Designing a minibinder for the copper chaperone PCu(A)C

The target is the copper chaperone PCu(A)C from Pseudomonadota.

Target sequence: MRVKATLSFGLGLWMASGLAAAEGIRAEGAWARAMPPTADAGGGFVTLYNDTDAPVRLINAHNDRVDHMEIHTMTMEDGVMKMRRLPDGIEIPAQGKVELKPGGEHLMFIKPNPVLTAGETLKVELEFSTGERQAVSFEVKERPPMAAH

Starting binder: GFKFLFEVDEDFVKYVSSDEQLKDFAYFFVSNNYEPIRKLMGKGFPPSDIFNFKVNVKQIEPTLFEFEFTERDAEELQ

Backbone model:
């Protein structure tokens, strides 16, 4: 008669614990594209992780250097590139992530003064549906990053 | 060269209201969205160095624009 070790693993969930992100949302890889001198709008990008058990929405972003910020998406439909504002923001699924990245969902800096210049860092205050705000540093990068191919 | 149609919300048009702003936005837009545009539009679009191209812009409708990127002549690159 064989005896089976029927041990359930109650453990071994290695958590790459984002416990340093005490508020349940973690921002990673925040950056913005440098802007030409006459531009009135520029793009910002970030990955947001939701370590909580409930969906959370990114609903706004703030920075004192700009007129305001907007949340947008980029799609292509029937051969037309479409950029659309998302007035209700972006949902971050429970225990999931959203990537705000070129060609997709992104932040827009509206009428920055001065325009965003490569090498500087901007503090952007992200506002969430929980009422929570987080300051996230966005690195302004030279455009286009042709050397990165 | 290559071209594509680009559409924005009505409220956004004011940020690209001059020819210079629109051309600057066209360069900025393509360089910001190079890999996704390449995946969506297919082979050969856009090139890796969009600033080596000159851009022509045309407003088709109030919120719809055509961007055309053409190679610069050798003399223009001097």
């Amino acid at each position: 008669m064989r005896v089976k070790a029927t041990l359930s693993f109650g453990l071994g969930l290695w958590m790459a614990s984002g416990l340093a992100a005490a508020e349940g949302i973690r921002a990673e890889g925040a950056w913005a594209r440098a802007m030409p001198p006459t531009a009135d709008a520029g793009g910002g990008f970030v990955t947001l992780y939701n370590d909580t058990d409930a969906p959370v929405r990114l609903i706004n972003a703030h920075n004192d250097r700009v007129d305001h910020m907007e949340i947008h998406t980029m799609t292509m439909e029937d051969g037309v590139m479409k950029m659309r504002r998302l007035p209700d923001g972006i949902e971050i699924p429970a225990q999931g992530k959203v990537e705000l990245k070129p060609g997709g969902e992104h932040l827009m800096f509206i009428k920055p003064n001065p325009v965003l210049t490569a090498g500087e860092t901007l503090k952007v205050e992200l506002e969430f549906s929980t009422g929570e705000r987080q300051a996230v540093s966005f690195e302004v990068k030279e455009r286009p990053p042709m050397a990165a191919h | 060269g290559f071209k594509f149609l680009f559409e924005v919300d009505e409220d956004f048009v004011k940020y690209v209201s001059s020819d210079e702003q629109l051309k600057d936005f066209a360069y900025f837009f393509v360089s910001n969205n190079y890999e996704p545009i390449r995946k969506l539009m297919g082979k050969g679009f856009p090139p890796s160095d969009i600033f080596n191209f000159k851009v022509n812009v045309k407003q088709i409708e109030p919120t719809l624009f055509e961007f055309e990127f053409t190679e610069r002549d050798a003399e223009e690159l001097q």

Every structure and outcome here is a prediction, and no binding has been measured.

1. What do F6→V and F51→G do to the starting binder, our first parent? Its F6, on strand 1, packs against target M74, M81 and M83, and its loop residue F51 against target P144. Result: The pair is computed to be favorable, and this mutant becomes the parent. V6 only grazes target M81 and G51 has no lasting contact, while binder F28 gains target M108 and binder P36 gains target M74. Removing bulk may let helix 2 settle differently, though neither mutation is tested alone.

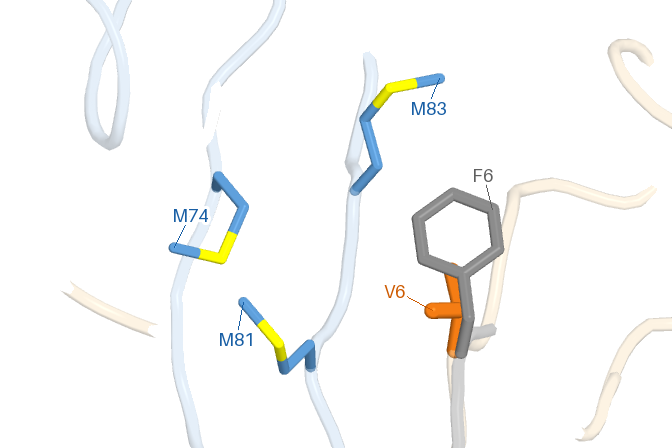
F6→V beside target M74, M81 and M83, with the old side chain gray, the new one orange and target residues blue. Each close-up shows one of several predicted models, with close polar atoms joined by dashes; only those that persist from model to model count as bonds in the text.

2. What follows from N32→L and R38→E, both on helix 2? N32 hydrogen-bonds to target R33 and, backbone to backbone, to G103; R38 makes no steady contact. Result: The change is computed to be neutral, so the parent stays. L32 keeps the backbone bond and packs against target F45, perhaps offsetting the lost bond to R33. E38 also stays clear of the target.

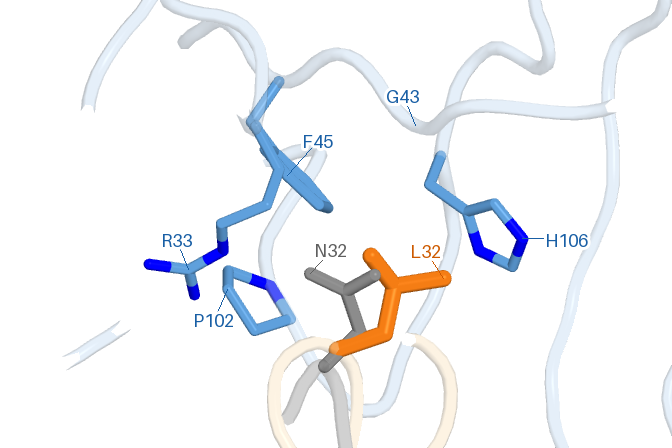
N32→L near target R33, F45 and H106.

3. How does the binder respond to E7→N and F28→P? E7, on strand 1, pairs its backbone with target M81 and M83 and forms salt bridges with K82 and R84. F28, on helix 2, lies against target G42, G43 and M108. Result: This mutant is computed to be strongly unfavorable, with no reliable binding pose. Asparagine removes a charge and proline tends to break helices, so either could be responsible.

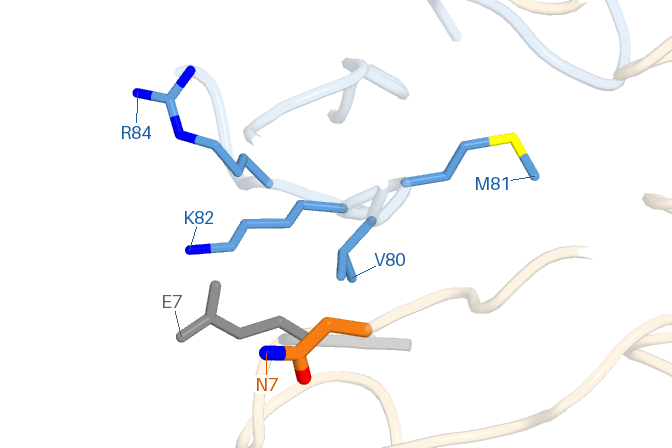
E7→N near target M81, K82 and R84.

4. What about D9→V, N33→F and S48→W? Loop residue D9 forms a salt bridge with target R84 and a hydrogen bond to the R85 backbone. N33, on helix 2, brushes target M74, M81 and G103, and loop residue S48 brushes M146. Result: Together they are computed to be strongly unfavorable. F33 packs against target M74, P102, G103 and H106, and W48 makes only glancing contact. V9 loses both polar links, and binder N32 loses its backbone bond to target G103; these losses may outweigh the added packing.

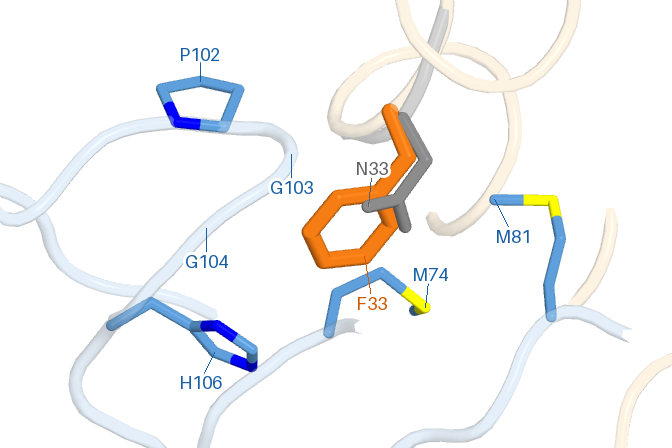
N33→F among target M74, P102, G103 and H106.

5. What is the effect of E7→D and P36→Q? E7 holds target K82 and R84 by salt bridges, and P36, on helix 2, rests on target M74 and G103. Result: The computed effect is neutral, and the parent is kept. D7 retains the strand pairing and the R84 bridge, suggesting that a shorter acid can serve. Q36 gives up target M74 but hydrogen-bonds to the G103 backbone.

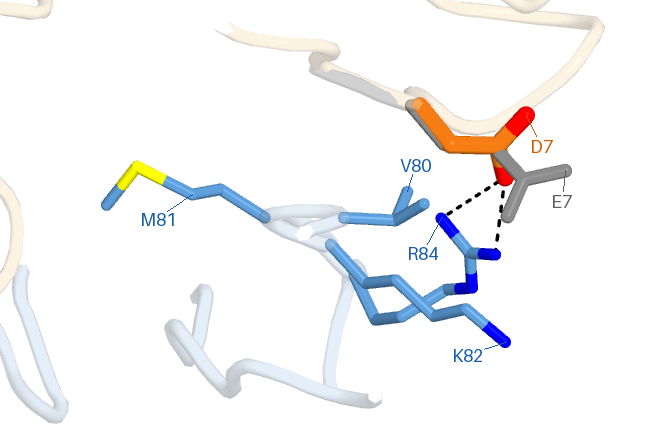
E7→D near target M81, K82 and R84.

6. How do E20→Y, F25→I and F29→W fare on helix 2? E20 touches target T38, F25 touches M83, and F29 touches M74 and M81. Result: The combination is computed to be strongly unfavorable. Y20 adds a hydrogen bond to target T38, but I25 loses contact and W29 moves over to M83. Binder F28 also leaves target M108. The methionine-rich surface probably fits the original phenylalanines better.

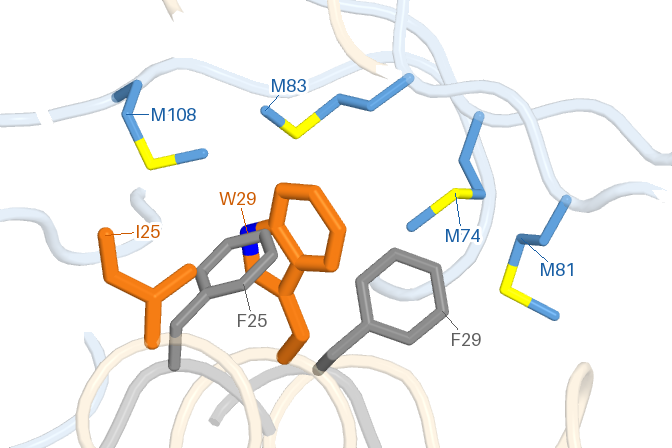
F29→W and F25→I beside target M74, M81, M83 and M108.

7. What happens with V6→R, Q21→E and F29→D? V6 grazes target M81. On helix 2, Q21 hydrogen-bonds to target D40, and F29 packs against M74 and M81. Result: No dependable pose emerges, and the mutant is computed to be strongly unfavorable. Likely causes are charges placed against nonpolar methionines and an acid placed beside target D40, but their effects cannot be separated.

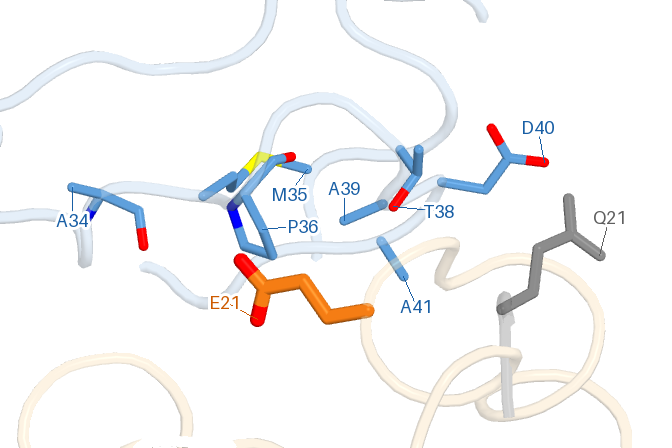
Q21→E near target T38, A39 and D40.

8. Where do F12→M, S31→N and S48→E lead? F12, on helix 1, nestles among target A41, H72, M83 and M108. S31, on helix 2, touches target R33 and bonds to it through its own backbone; S48 brushes target M146. Result: The set is computed to be unfavorable. M12 keeps only target H72 and M108, N31 scarcely reaches R33, and E48 makes no steady contact. A flexible methionine may fill this site less well than a flat ring.

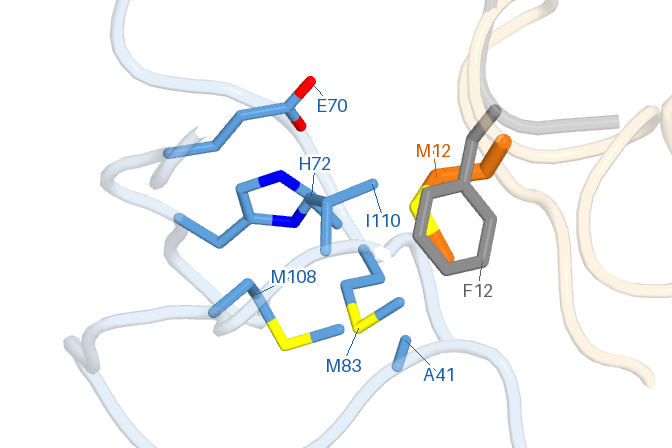
F12→M among target A41, H72, M83 and M108.

9. What do F4→L, D24→Y and R38→E bring? F4, on strand 1, packs against target M81. D24, on helix 2, touches target P36 and hydrogen-bonds to T38, while R38 has no lasting contact. Result: This mutant is computed to be favorable and becomes the parent, carrying all three mutations forward. Y24 hydrogen-bonds to the target A34 backbone and packs against P36, A39, P144 and M146, and binder Y27 gains target M146 and A147. L4 only grazes target M81, and E38 remains out of contact. A ring spanning two target loops is a plausible explanation, though it is not isolated.

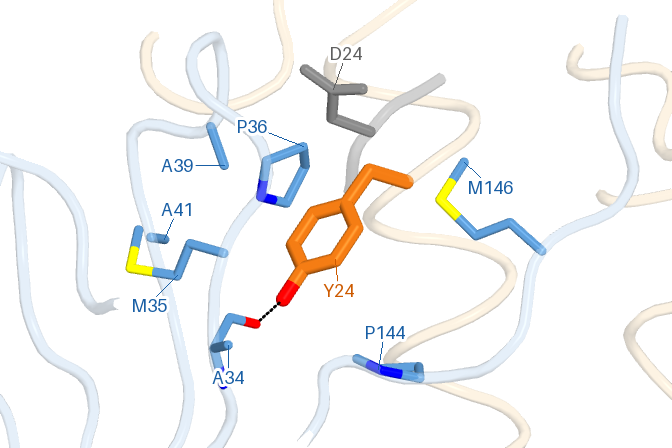
D24→Y among target A34, P36, A39, P144 and M146.

10. How does this parent take S31→N, N32→L and P47→V? S31 bonds through its backbone to target R33 and touches P144. N32 contacts target R33, F45 and G103, and loop residue P47 has no steady partner. Result: The outcome is computed to be unfavorable. L32 adds target H106, but both hydrogen bonds to R33 disappear, and binder Y24 and F28 lose target P144. V47 stays out of contact. Since N32→L was tolerated in mutant 2, suspicion falls more on the other mutations.

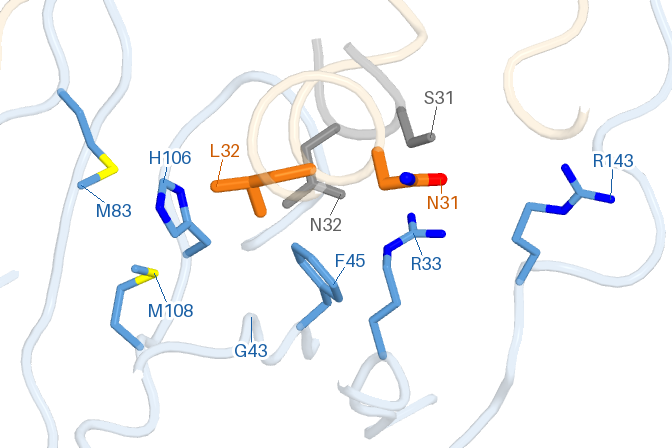
N32→L and S31→N near target R33, F45 and H106.

11. What comes of E20→K, Y27→A and S31→N? E20 touches target T38, and S31 contacts R33 and P144. Y27, also on helix 2, packs against target M146 and A147 and hydrogen-bonds to the A147 backbone and H149. Result: These mutations are computed to be unfavorable. The binder shifts: K20 loses contact, A27 meets target T38, and N31 contacts target R33, A34 and P36. Binder F12 leaves target A41, H72 and M108. Losing the tyrosine's hold on the target's tail may allow this slide.

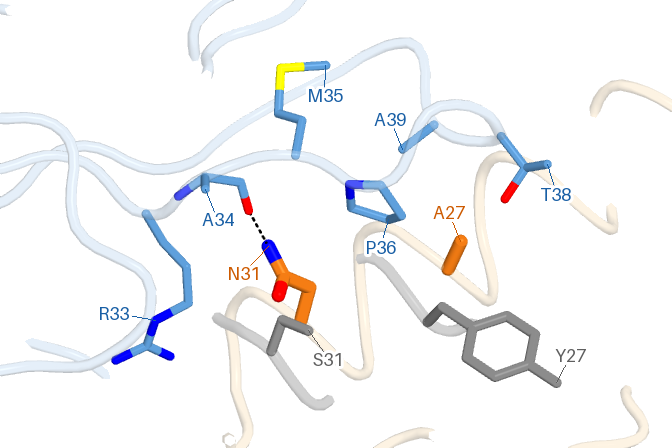
S31→N and Y27→A near target R33, A34, P36 and T38.

12. What do Y15→K and F53→L change? Y15, on helix 1, lies against target D40, I110 and K111, and loop residue F53 brushes target A147. Result: The pair is computed to be strongly unfavorable. K15 instead forms a hydrogen bond to target H68 and a salt bridge with E70, while L53 loses contact and binder F12 leaves target H72. The new polar links apparently do not replace the ring's packing.

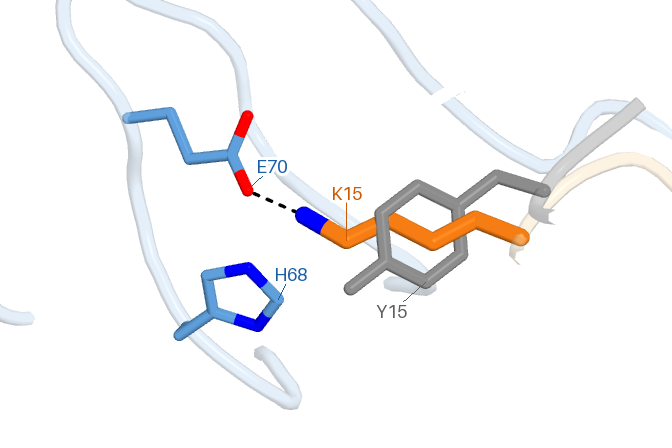
Y15→K near target H68 and E70.

13. How do E20→D and I37→F play out on helix 2? E20 rests on target T38, and I37 on target M81. Result: The computed effect is strongly unfavorable. D20 hardly reaches T38, and F37 still packs against M81. Farther away, binder Y24 loses target M146, Y27 loses A147 and S31 loses its bond to R33. The larger ring might displace the helix, but the local contacts do not explain so large a drop.

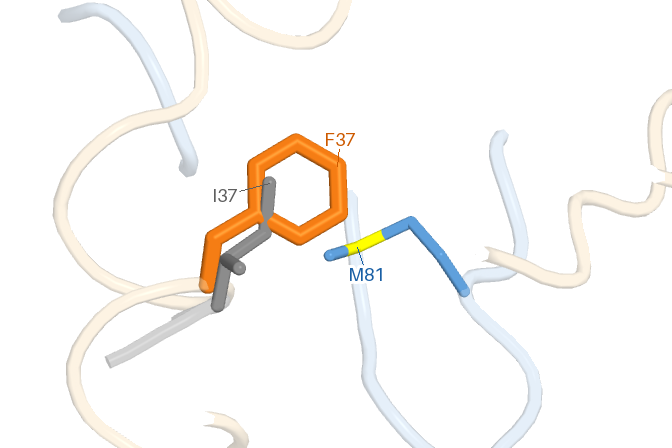
I37→F beside target M81.

14. What happens with Y24→W and L64→V? Y24 bonds to the target A34 backbone and packs against P36, A39, P144 and M146. L64, on strand 3, grazes target V80. Result: The exchange is computed to be neutral, leaving the parent in place. W24 packs against target M35, P36, A39, R143 and P144 and bonds to the A41 backbone; V64 loses contact. Either large ring with a hydrogen-bond donor seems to suit position 24.

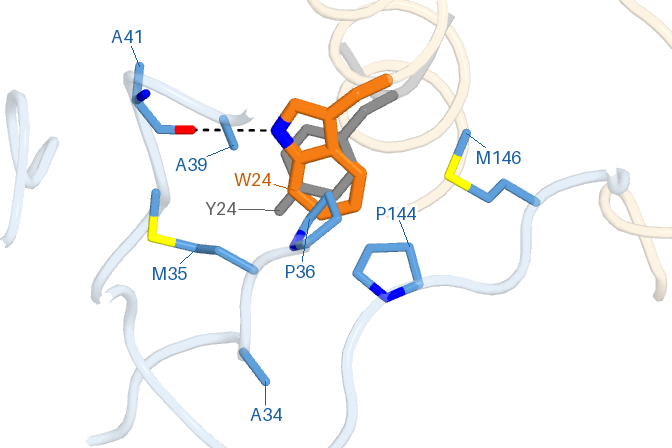
Y24→W among target M35, P36, A39, A41 and P144.

15. What follows from Y15→I and K23→I? Y15 packs against target D40, I110 and K111, and K23, on helix 2, against target H149. Result: This mutant is computed to be strongly unfavorable and yields no trustworthy pose. Taken with mutant 12, it suggests that position 15 needs more than a nonpolar or long side chain, though each test includes another mutation.

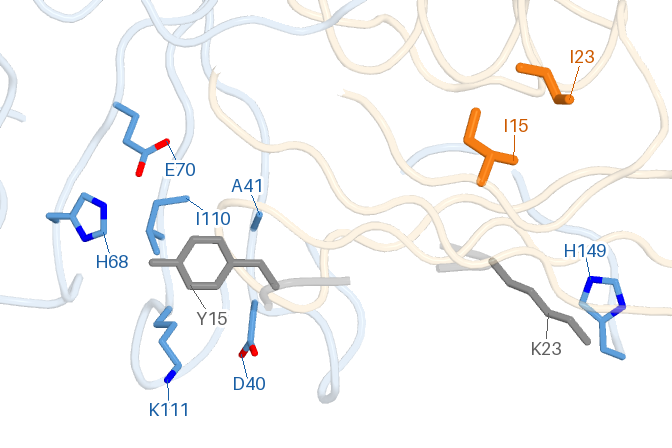
Y15→I and K23→I near target D40, I110, K111 and H149.

16. What do E7→Q and Y27→A do? E7 pairs with the target strand and forms salt bridges with K82 and R84, while Y27 holds target M146, A147 and H149. Result: Both together are computed to be unfavorable. Q7 keeps the backbone pairing but loses the bridges, A27 only skims target P144 and M146, and binder G51 loses its backbone bond to target A147. The missing charge and the missing ring may each contribute.

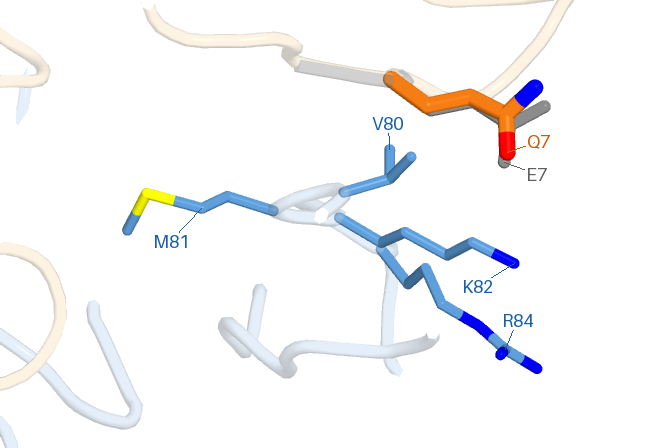
E7→Q near target M81, K82 and R84.

The best design is mutant 9, which carries F4→L, F6→V, D24→Y, R38→E and F51→G. It is computed to be strongly favorable relative to the start, with a confidently predicted interface.

Final binder: GFKLLVEVDEDFVKYVSSDEQLKYFAYFFVSNNYEPIEKLMGKGFPPSDIGNFKVNVKQIEPTLFEFEFTERDAEELQ

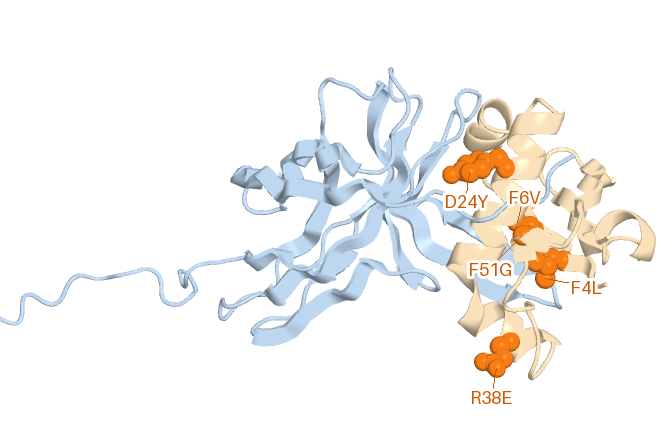
The final complex, with the target pale blue, the binder pale orange and side chains that differ from the start as orange spheres.

What does this target want? Every mutant combines mutations, so preferences at single positions are inferences. The predictions favor a binder strand paired with target M81 and M83, with acids at binder positions 7 and 9 facing target K82 and R84. They favor aromatic rings on helix 1: F12 among target A41, H72, M83 and M108, and Y15 against target I110 and K111.

On helix 2, they favor phenylalanines at 25, 28 and 29 against the target's methionines, tyrosine or tryptophan at 24 between the target's P36 and P144 loops, and tyrosine at 27 against its tail. Serine is preferred to asparagine at 31, while 32 appears to accept asparagine or leucine. Bulk seems unnecessary at 4, 6 and 51.

The predictions argue against removing the acids at 7 and 9, stripping the helices of their contacting rings, placing charges on the methionine surface or an acid beside target D40, putting proline at 28, and enlarging 33 or 37 to phenylalanine.